Minibinder swaps against a VOC family protein from Microbacteriaceae

Target sequence: MTHRRHRSDRPSPEGLDLCRQRCQGGSGGIAGQQEESTVFENSRAFPGVSTDDVAASKEFYADRLGLTVTDTMGGIDVELPGGAHLFVYEKPNHEPSSYTFLNFGVEDIDAAVDELRAAGVETKIYSDEDFPTDSRGIARGLGGGPDIAWFKDPSGNVLAVLADPGPDA

Starting binder: QDPFLERAYGEIWFQHLVEEYGEKNEELKEAWETFATLNDEEKLQFFRANYARLKELMDELKAQ

A model of the two together, with the target as the first chain:
């Protein structure tokens, strides 16, 4: 039995015929292409969360958090740091969850929490976990995690701010 | 101003409205059935034409 070749596998890619089958298919048309795309390769992702009070949510995200907020059908569009657009939408029978839906990493959590509190945002511990916090609601690095503080939007959705120190930390 | 986000936002909102009240309100159910036949540009025009009515229906149904 002739091993290998009832036809030449050459020209191989290391030869001058670098695109033997693939040159003719490299401009298109080679059967048996093995390229795959991922399911979200050309997608546009955006986060969403519901509210029971669009006006209060607009005040919170725009005035309390200082984010750019635009009215839209069904709710508001909130521009997040990093360029994502959060959709906060009015939902019949809105029920907030107990988990954190949005996290803000900051270099100086003490300054960030002081600014939140000055803007009228209460920092709290929202879990039944035994997380000791300081008097401003900051849980300091317990168990090797980052310093963190939790707060809620007007519809009870849970957010967090956490320490994300820069390269010199 | 982003047409993709405008349509997607309207669709998410409308889908939740229909999920909650579509069995209780024939106008919503029929609107959703019509909407489901539309292409993306037609869906955007549907929301631009109908949002005020759909919002009114939601508010009425919430009050029940």
């Amino acid at each position: 039995m002739t091993h290998r070749r009832h036809r030449s596998d050459r020209p191989s890619p290391e030869g001058l015929d670098l695109c033997r089958q693939r040159c003719q298919g490299g401009s298109g048309g080679i059967a048996g292409q093995q390229e795959e795309s991922t399911v979200f390769e050309n997608s546009r992702a955006f986060p969403g969360v519901s509210t029971d009070d669009v006006a209060a949510s607009k005040e919170f995200y725009a005035d309390r958090l200082g984010l750019t907020v635009t009215d839209t059908m069904g709710g508001i569009d909130v521009e997040l740091p990093g360029g994502a657009h959060l959709f906060v939408y009015e939902k019949p029978n809105h029920e907030p969850s107990s988990y954190t839906f949005l996290n803000f990493g900051v270099e100086d959590i003490d300054a960030a929490v002081d600014e939140l509190r000055a803007a009228g945002v209460e920092t709290k511990i929202y879990s039944d976990e035994d997380f000791p916090t300081d008097s401003r609601g900051i849980a300091r690095g317990l168990g090797g995690g980052p310093d963190i503080a939790w707060f809620k939007d007007p519809s009870g959705n849970v957010l967090a701010v956490l320490a994300d120190p820069g390269p010199d930390a | 101003q982003d047409p993709f986000l405008e349509r997607a936002y309207g669709e998410i909102w409308f889908q939740h409205l229909v999920e909650e009240y579509g069995e209780k309100n024939e106008e919503l159910k029929e609107a959703w059935e019509t909407f489901a036949t539309l292409n993306d540009e037609e869906k955007l025009q549907f929301f631009r034409a109908n949002y005020a009515r759909l919002k009114e229906l939601m508010d009425e149904l919430k009050a029940q």

Nothing was tested at the bench, so all structures and changes in binding here are computed predictions.

The first design, Y9R, replaced the binder's Tyr9, which lay against the target's Phe46, Thr72, Asp77 and Phe87 and hydrogen-bonded to Asp77. Predicted binding was weaker. Arginine formed a salt bridge with Asp77 and still reached both phenylalanines, but it lost Thr72, the binder shifted, and binder Phe4 and Leu5 each lost a contact. A charge pair apparently could not replace a broad ring beside the target's aromatic residues.

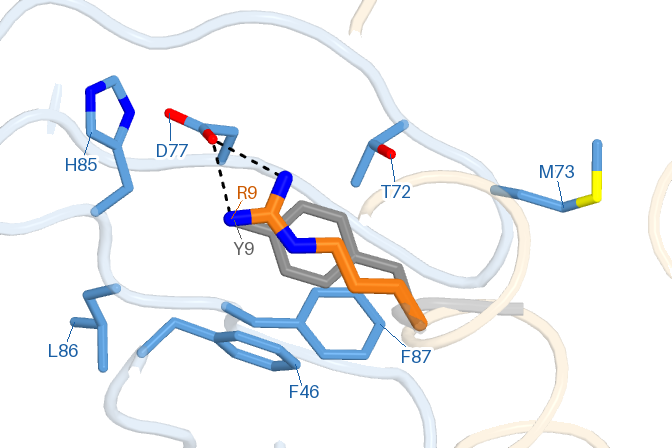
Y9R near target Phe46, Thr72, Asp77 and Phe87, with the old side chain gray, the new one orange and target residues blue. In every panel, a dashed line is a polar contact in that particular model; the text counts only contacts that most of the models share.

I12Y changed an isoleucine in the binder's first helix that touched target Phe46, Phe87 and Tyr89. The swap was expected to reduce affinity greatly. Tyrosine kept Phe87 and Tyr89 but lost Phe46, and binder His16 parted from target Lys91. The long ring probably fitted this aromatic cluster less well than a compact, branched side chain.

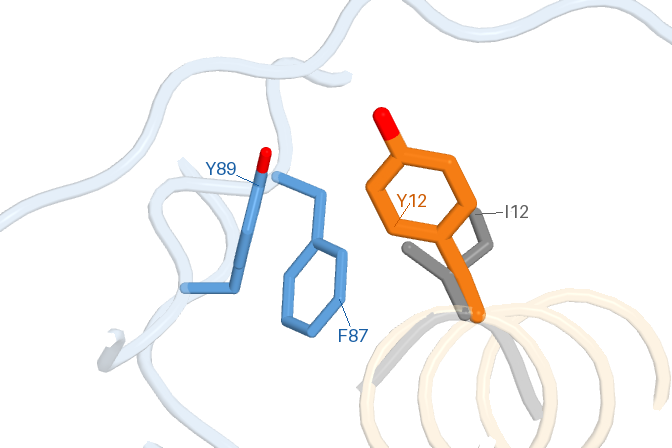
I12Y with target Phe87 and Tyr89.

In A8R, the binder's Ala8, which rested on target Phe46, became arginine. Predicted binding weakened. Arginine still touched Phe46 but found no new partner, and the binder moved, suggesting that a long, charged side chain was hard to accommodate against this ring.

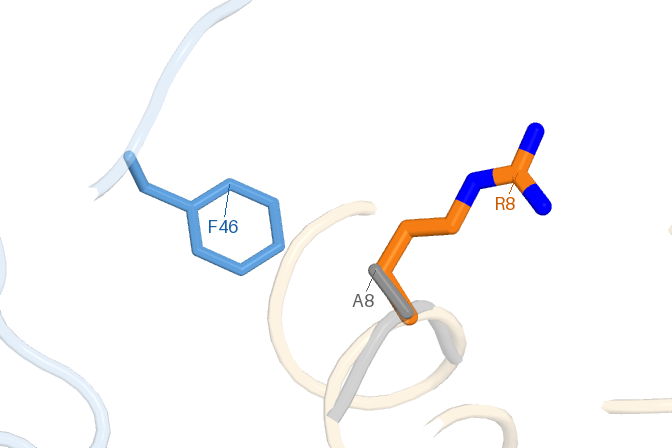
A8R beside target Phe46.

M58F altered the binder's third helix, where Met58 contacted target Glu90 and Pro92. Predicted binding was stronger, and this became the best design so far. Phenylalanine kept both partners, and its flat, rigid ring may have suited the proline better. Elsewhere, binder Trp13 gained a hydrogen bond to Glu90, while binder His16 lost its hydrogen bond to target Tyr89 and binder Lys62 its salt bridge to Glu90.

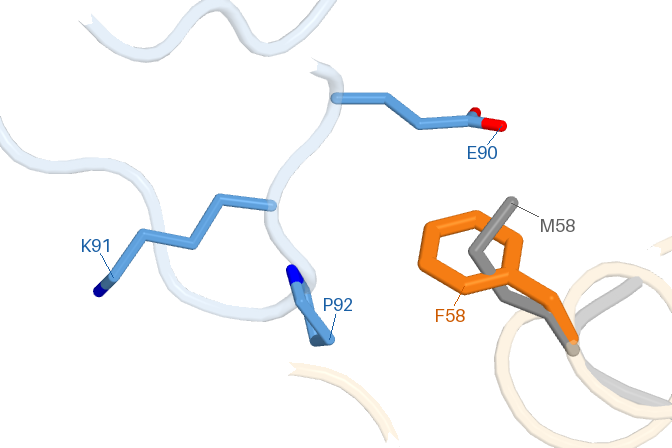
M58F with target Glu90, Lys91 and Pro92.

With Phe58 in place, L5R replaced a binder leucine that touched target Phe46 and His85. Predicted binding stayed about the same, so leucine remained. In a shifted pose, arginine made a salt bridge to target Asp77 and a hydrogen bond to His85, but left Phe46 and approached the target's positively charged Arg44. The gains and costs may have cancelled.

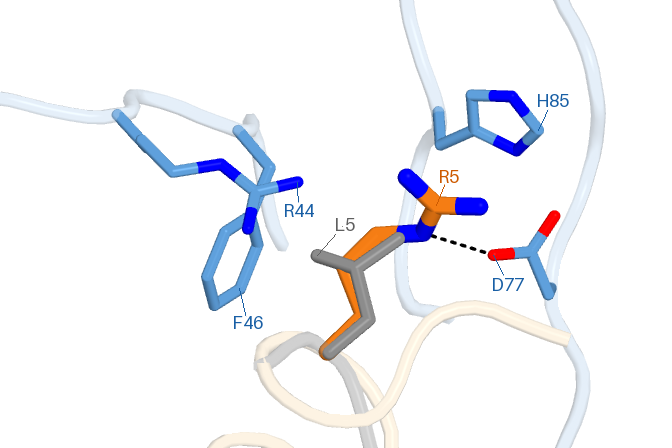
L5R among target Arg44, Phe46, Asp77 and His85.

A49E put an acid in the binder's third helix, where Ala49 had no lasting contact with the target. Expected affinity was essentially unchanged, and the swap was not kept. The glutamate found no steady partner either.

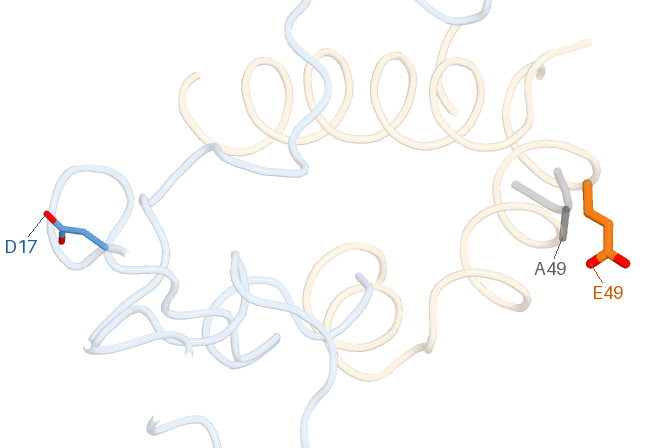
A49E with target Asp17.

K24Q removed the charge of Lys24, a residue of the binder's first helix that lay away from the target. The design was predicted to bind about as well as the best so far and was set aside. Glutamine also stayed outside the interface.

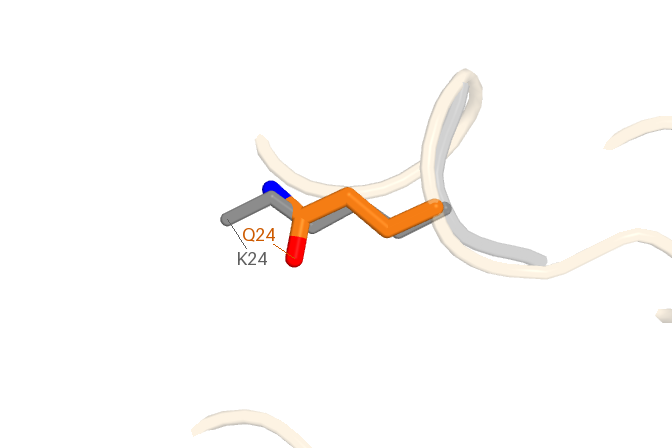
K24Q, with no target residue close enough to be drawn.

L38M exchanged Leu38, in a binder loop without sustained target contact. Predicted binding again held level, and leucine stayed. Methionine, similarly nonpolar, did not engage the target.

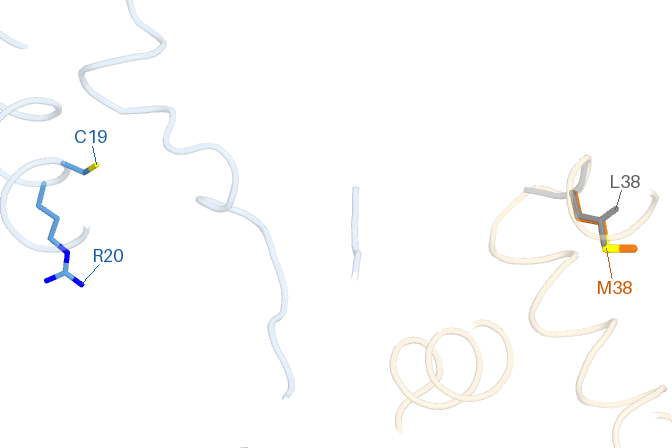
L38M with target Cys19 and Arg20.

Y9Q put glutamine in place of binder Tyr9, the ring that met target Phe46, Thr72, Asp77 and Phe87. This was expected to reduce affinity. Glutamine hydrogen-bonded to Thr72 and Asp77 and touched both phenylalanines, yet the binder shifted and its Trp13 lost the hydrogen bond to target Glu90. As with arginine, polar bonds seemed a poor substitute for the ring.

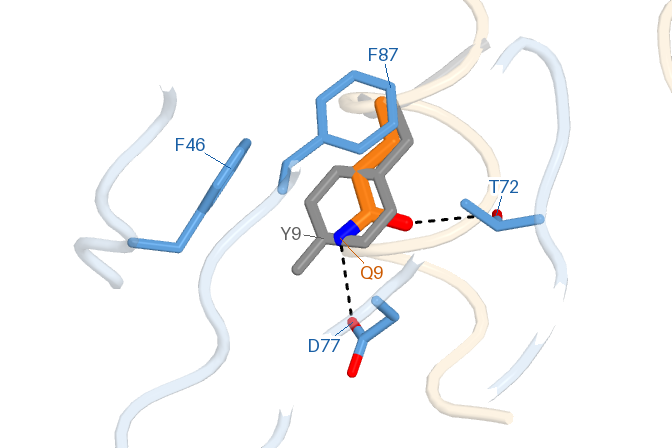
Y9Q with target Phe46, Thr72, Asp77 and Phe87.

Y9I gave the same binder position a branched hydrocarbon in place of the ring and its hydroxyl bond to target Asp77. Predicted binding was far weaker, and the binder could not be placed reliably, so no new contacts could be read. Isoleucine offers neither an aromatic face nor a polar tip, which may be why it fared so poorly.

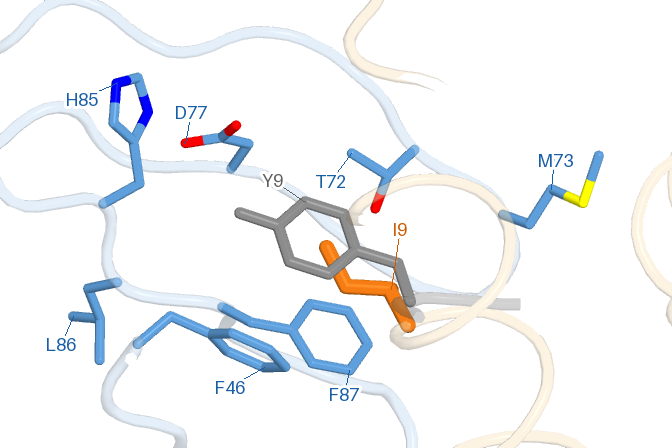
Y9I near target Phe46, Thr72, Asp77 and Phe87.

One design combined D2T, A49G and K55Q. Binder Asp2 had formed a salt bridge with target Arg44 and binder Lys55 another with target Glu90, while Ala49 had no steady partner. Together the swaps were expected to reduce affinity. Both bridges disappeared: Thr2 and Gly49 held no target contact, and Gln55 only grazed Glu90. Binder Lys62 regained its bridge to Glu90, but binder Trp13 left that residue and binder Tyr51 lost its hydrogen bond to the backbone of target Gly74. The missing charge pairs were a plausible cause, as was glycine loosening the helix, but the swaps could not be judged separately.

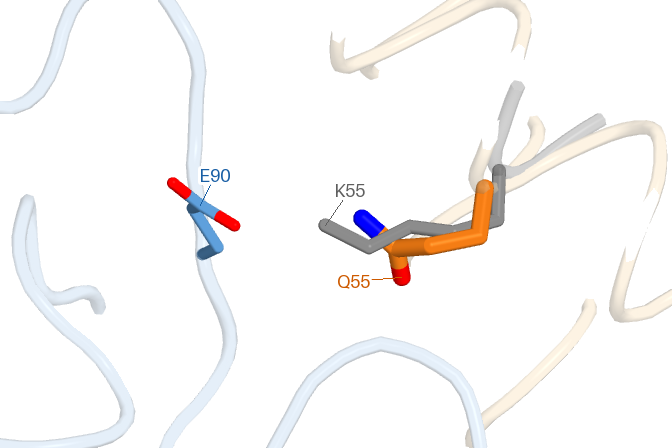
K55Q beside target Glu90.

W13H shrank the binder's Trp13, which spanned target Gly74 and Glu90 and hydrogen-bonded to the latter. Predicted binding was weaker. Histidine touched target Met73 and Gly74 but no longer reached Glu90. The binder shifted, gaining contacts through Leu54 and Lys62 and losing some through Glu6, Ile12 and Glu20. The larger ring was probably needed to span the two parts of the target.

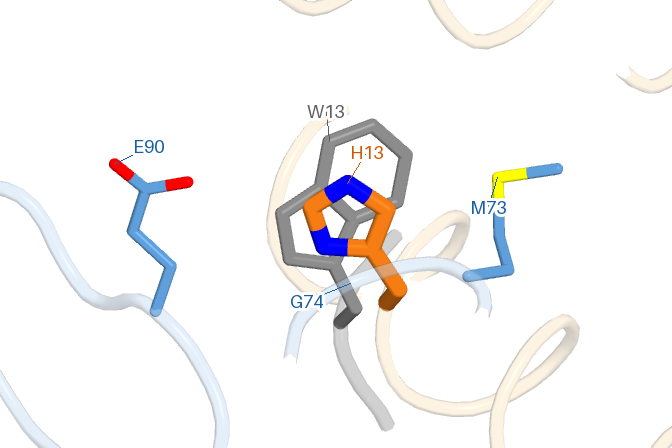
W13H with target Met73, Gly74 and Glu90.

R53P introduced proline into the binder's third helix at Arg53, which had no stable target contact. Expected affinity hardly moved, and arginine was retained. Proline made no steady contact either. It usually disrupts helices, so this result should not be taken to show that it was harmless to the fold.

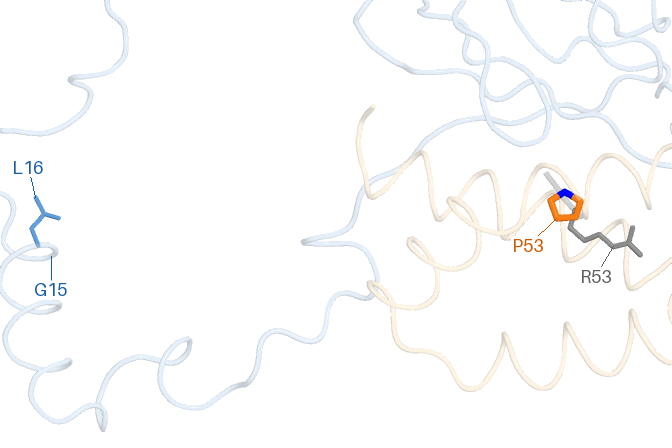
R53P with target Gly15 and Leu16.

F46W enlarged the binder's own Phe46, a third-helix residue that did not regularly touch the target. The predicted effect on binding was negligible, and the swap was dropped. The bigger ring added no lasting contact.

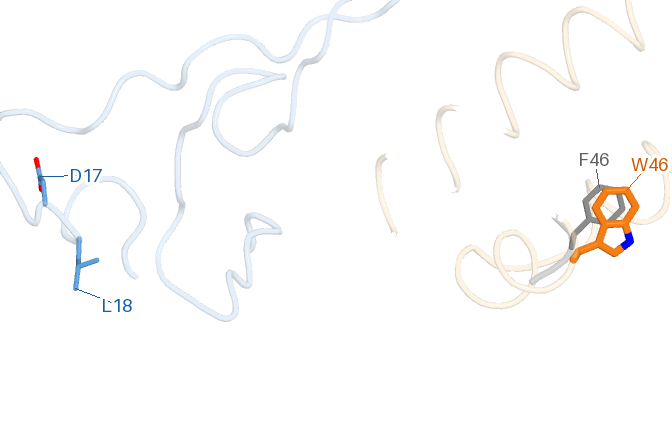
F46W in the binder, with target Asp17 and Leu18.

L17F, A36R and F58Y were made together. Binder Leu17 brushed target Pro92, Ala36 in the second helix had no steady partner, and Phe58 lay against target Glu90 and Pro92. The combination was expected to enhance affinity, and all three swaps entered the best design so far. Tyr58 kept both contacts and added a hydrogen bond to the backbone of target Lys91. Phe17 still only brushed Pro92, and Arg36 stayed out of the interface. The new bond was the most visible explanation, though no design tested it alone.

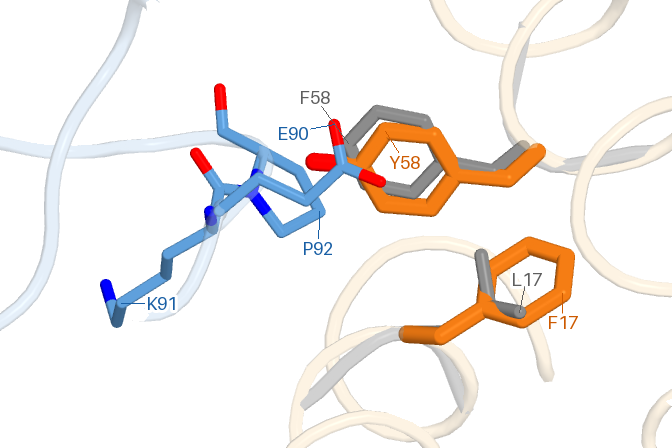
F58Y and L17F with target Glu90, Lys91 and Pro92.

G10A added a methyl group at binder Gly10, which made only marginal contact with target Met73. Predicted binding strengthened, and the swap was carried forward. The pose shifted, with alanine sitting against Met73. The methyl probably filled a small nonpolar gap, and alanine may also have steadied the first helix.

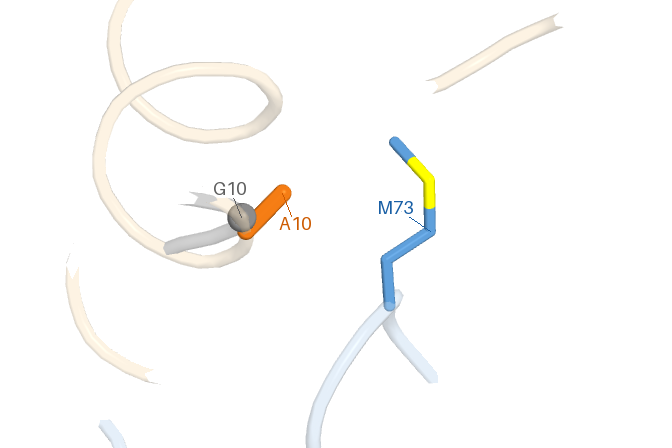
G10A beside target Met73.

E20D shortened the binder's Glu20, which touched target Pro92 and hydrogen-bonded to Asn93. The result was weaker predicted binding, so glutamate stayed. Aspartate kept both interactions and even added a salt bridge to target Lys91, so the contacts did not explain the loss. Its lower helix preference was one possible cause.

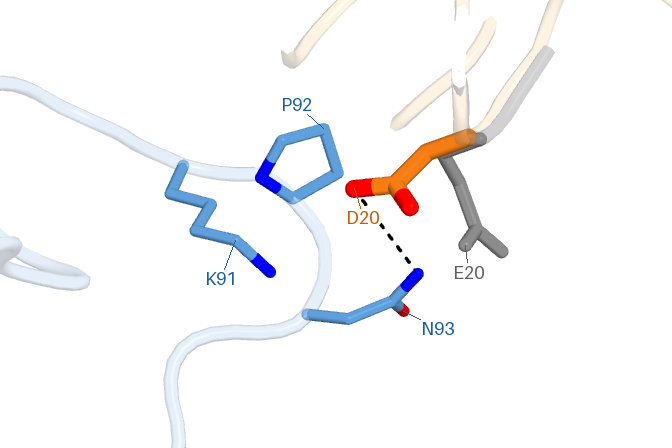
E20D with target Lys91, Pro92 and Asn93.

The best design overall carried G10A, L17F, A36R and M58Y, the last reached by way of phenylalanine. It was predicted to bind far more strongly than the starting binder, with a confidently modelled interface.

Final binder: QDPFLERAYAEIWFQHFVEEYGEKNEELKEAWETFRTLNDEEKLQFFRANYARLKELYDELKAQ

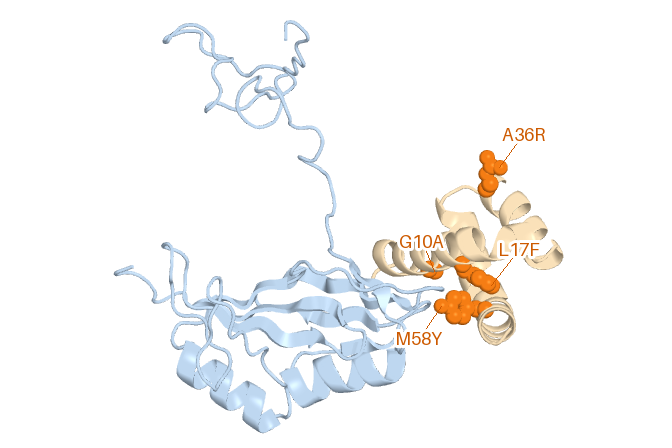
The whole final complex, with the target pale blue, the binder pale orange and the side chains that differ from the start shown as orange spheres.

Overall, the predictions favored a first helix that fitted closely against the target's Phe46, Phe87 and Tyr89. That meant a small side chain at binder position 8, a compact hydrophobic one at 12, and tyrosine at 9, offering both a ring and a hydrogen bond to target Asp77. Alanine at 10 suited target Met73, tryptophan at 13 reached from target Gly74 to Glu90, and glutamate was preferred to aspartate at 20. In the third helix, the predictions favored an aromatic ring at 58 against target Pro92, with tyrosine also able to bond to the Lys91 backbone.

Binder Asp2 and Lys55, paired with target Arg44 and Glu90, looked worth keeping, although they were only changed as part of a group. Binder Phe47 and Tyr51 lay against target Met73 and were never varied. The predictions argued against bulk at 8 or 12, a smaller ring at 13, and giving up the ring at 9, even for a salt bridge or extra hydrogen bonds. Single swaps away from the interface made little predicted difference.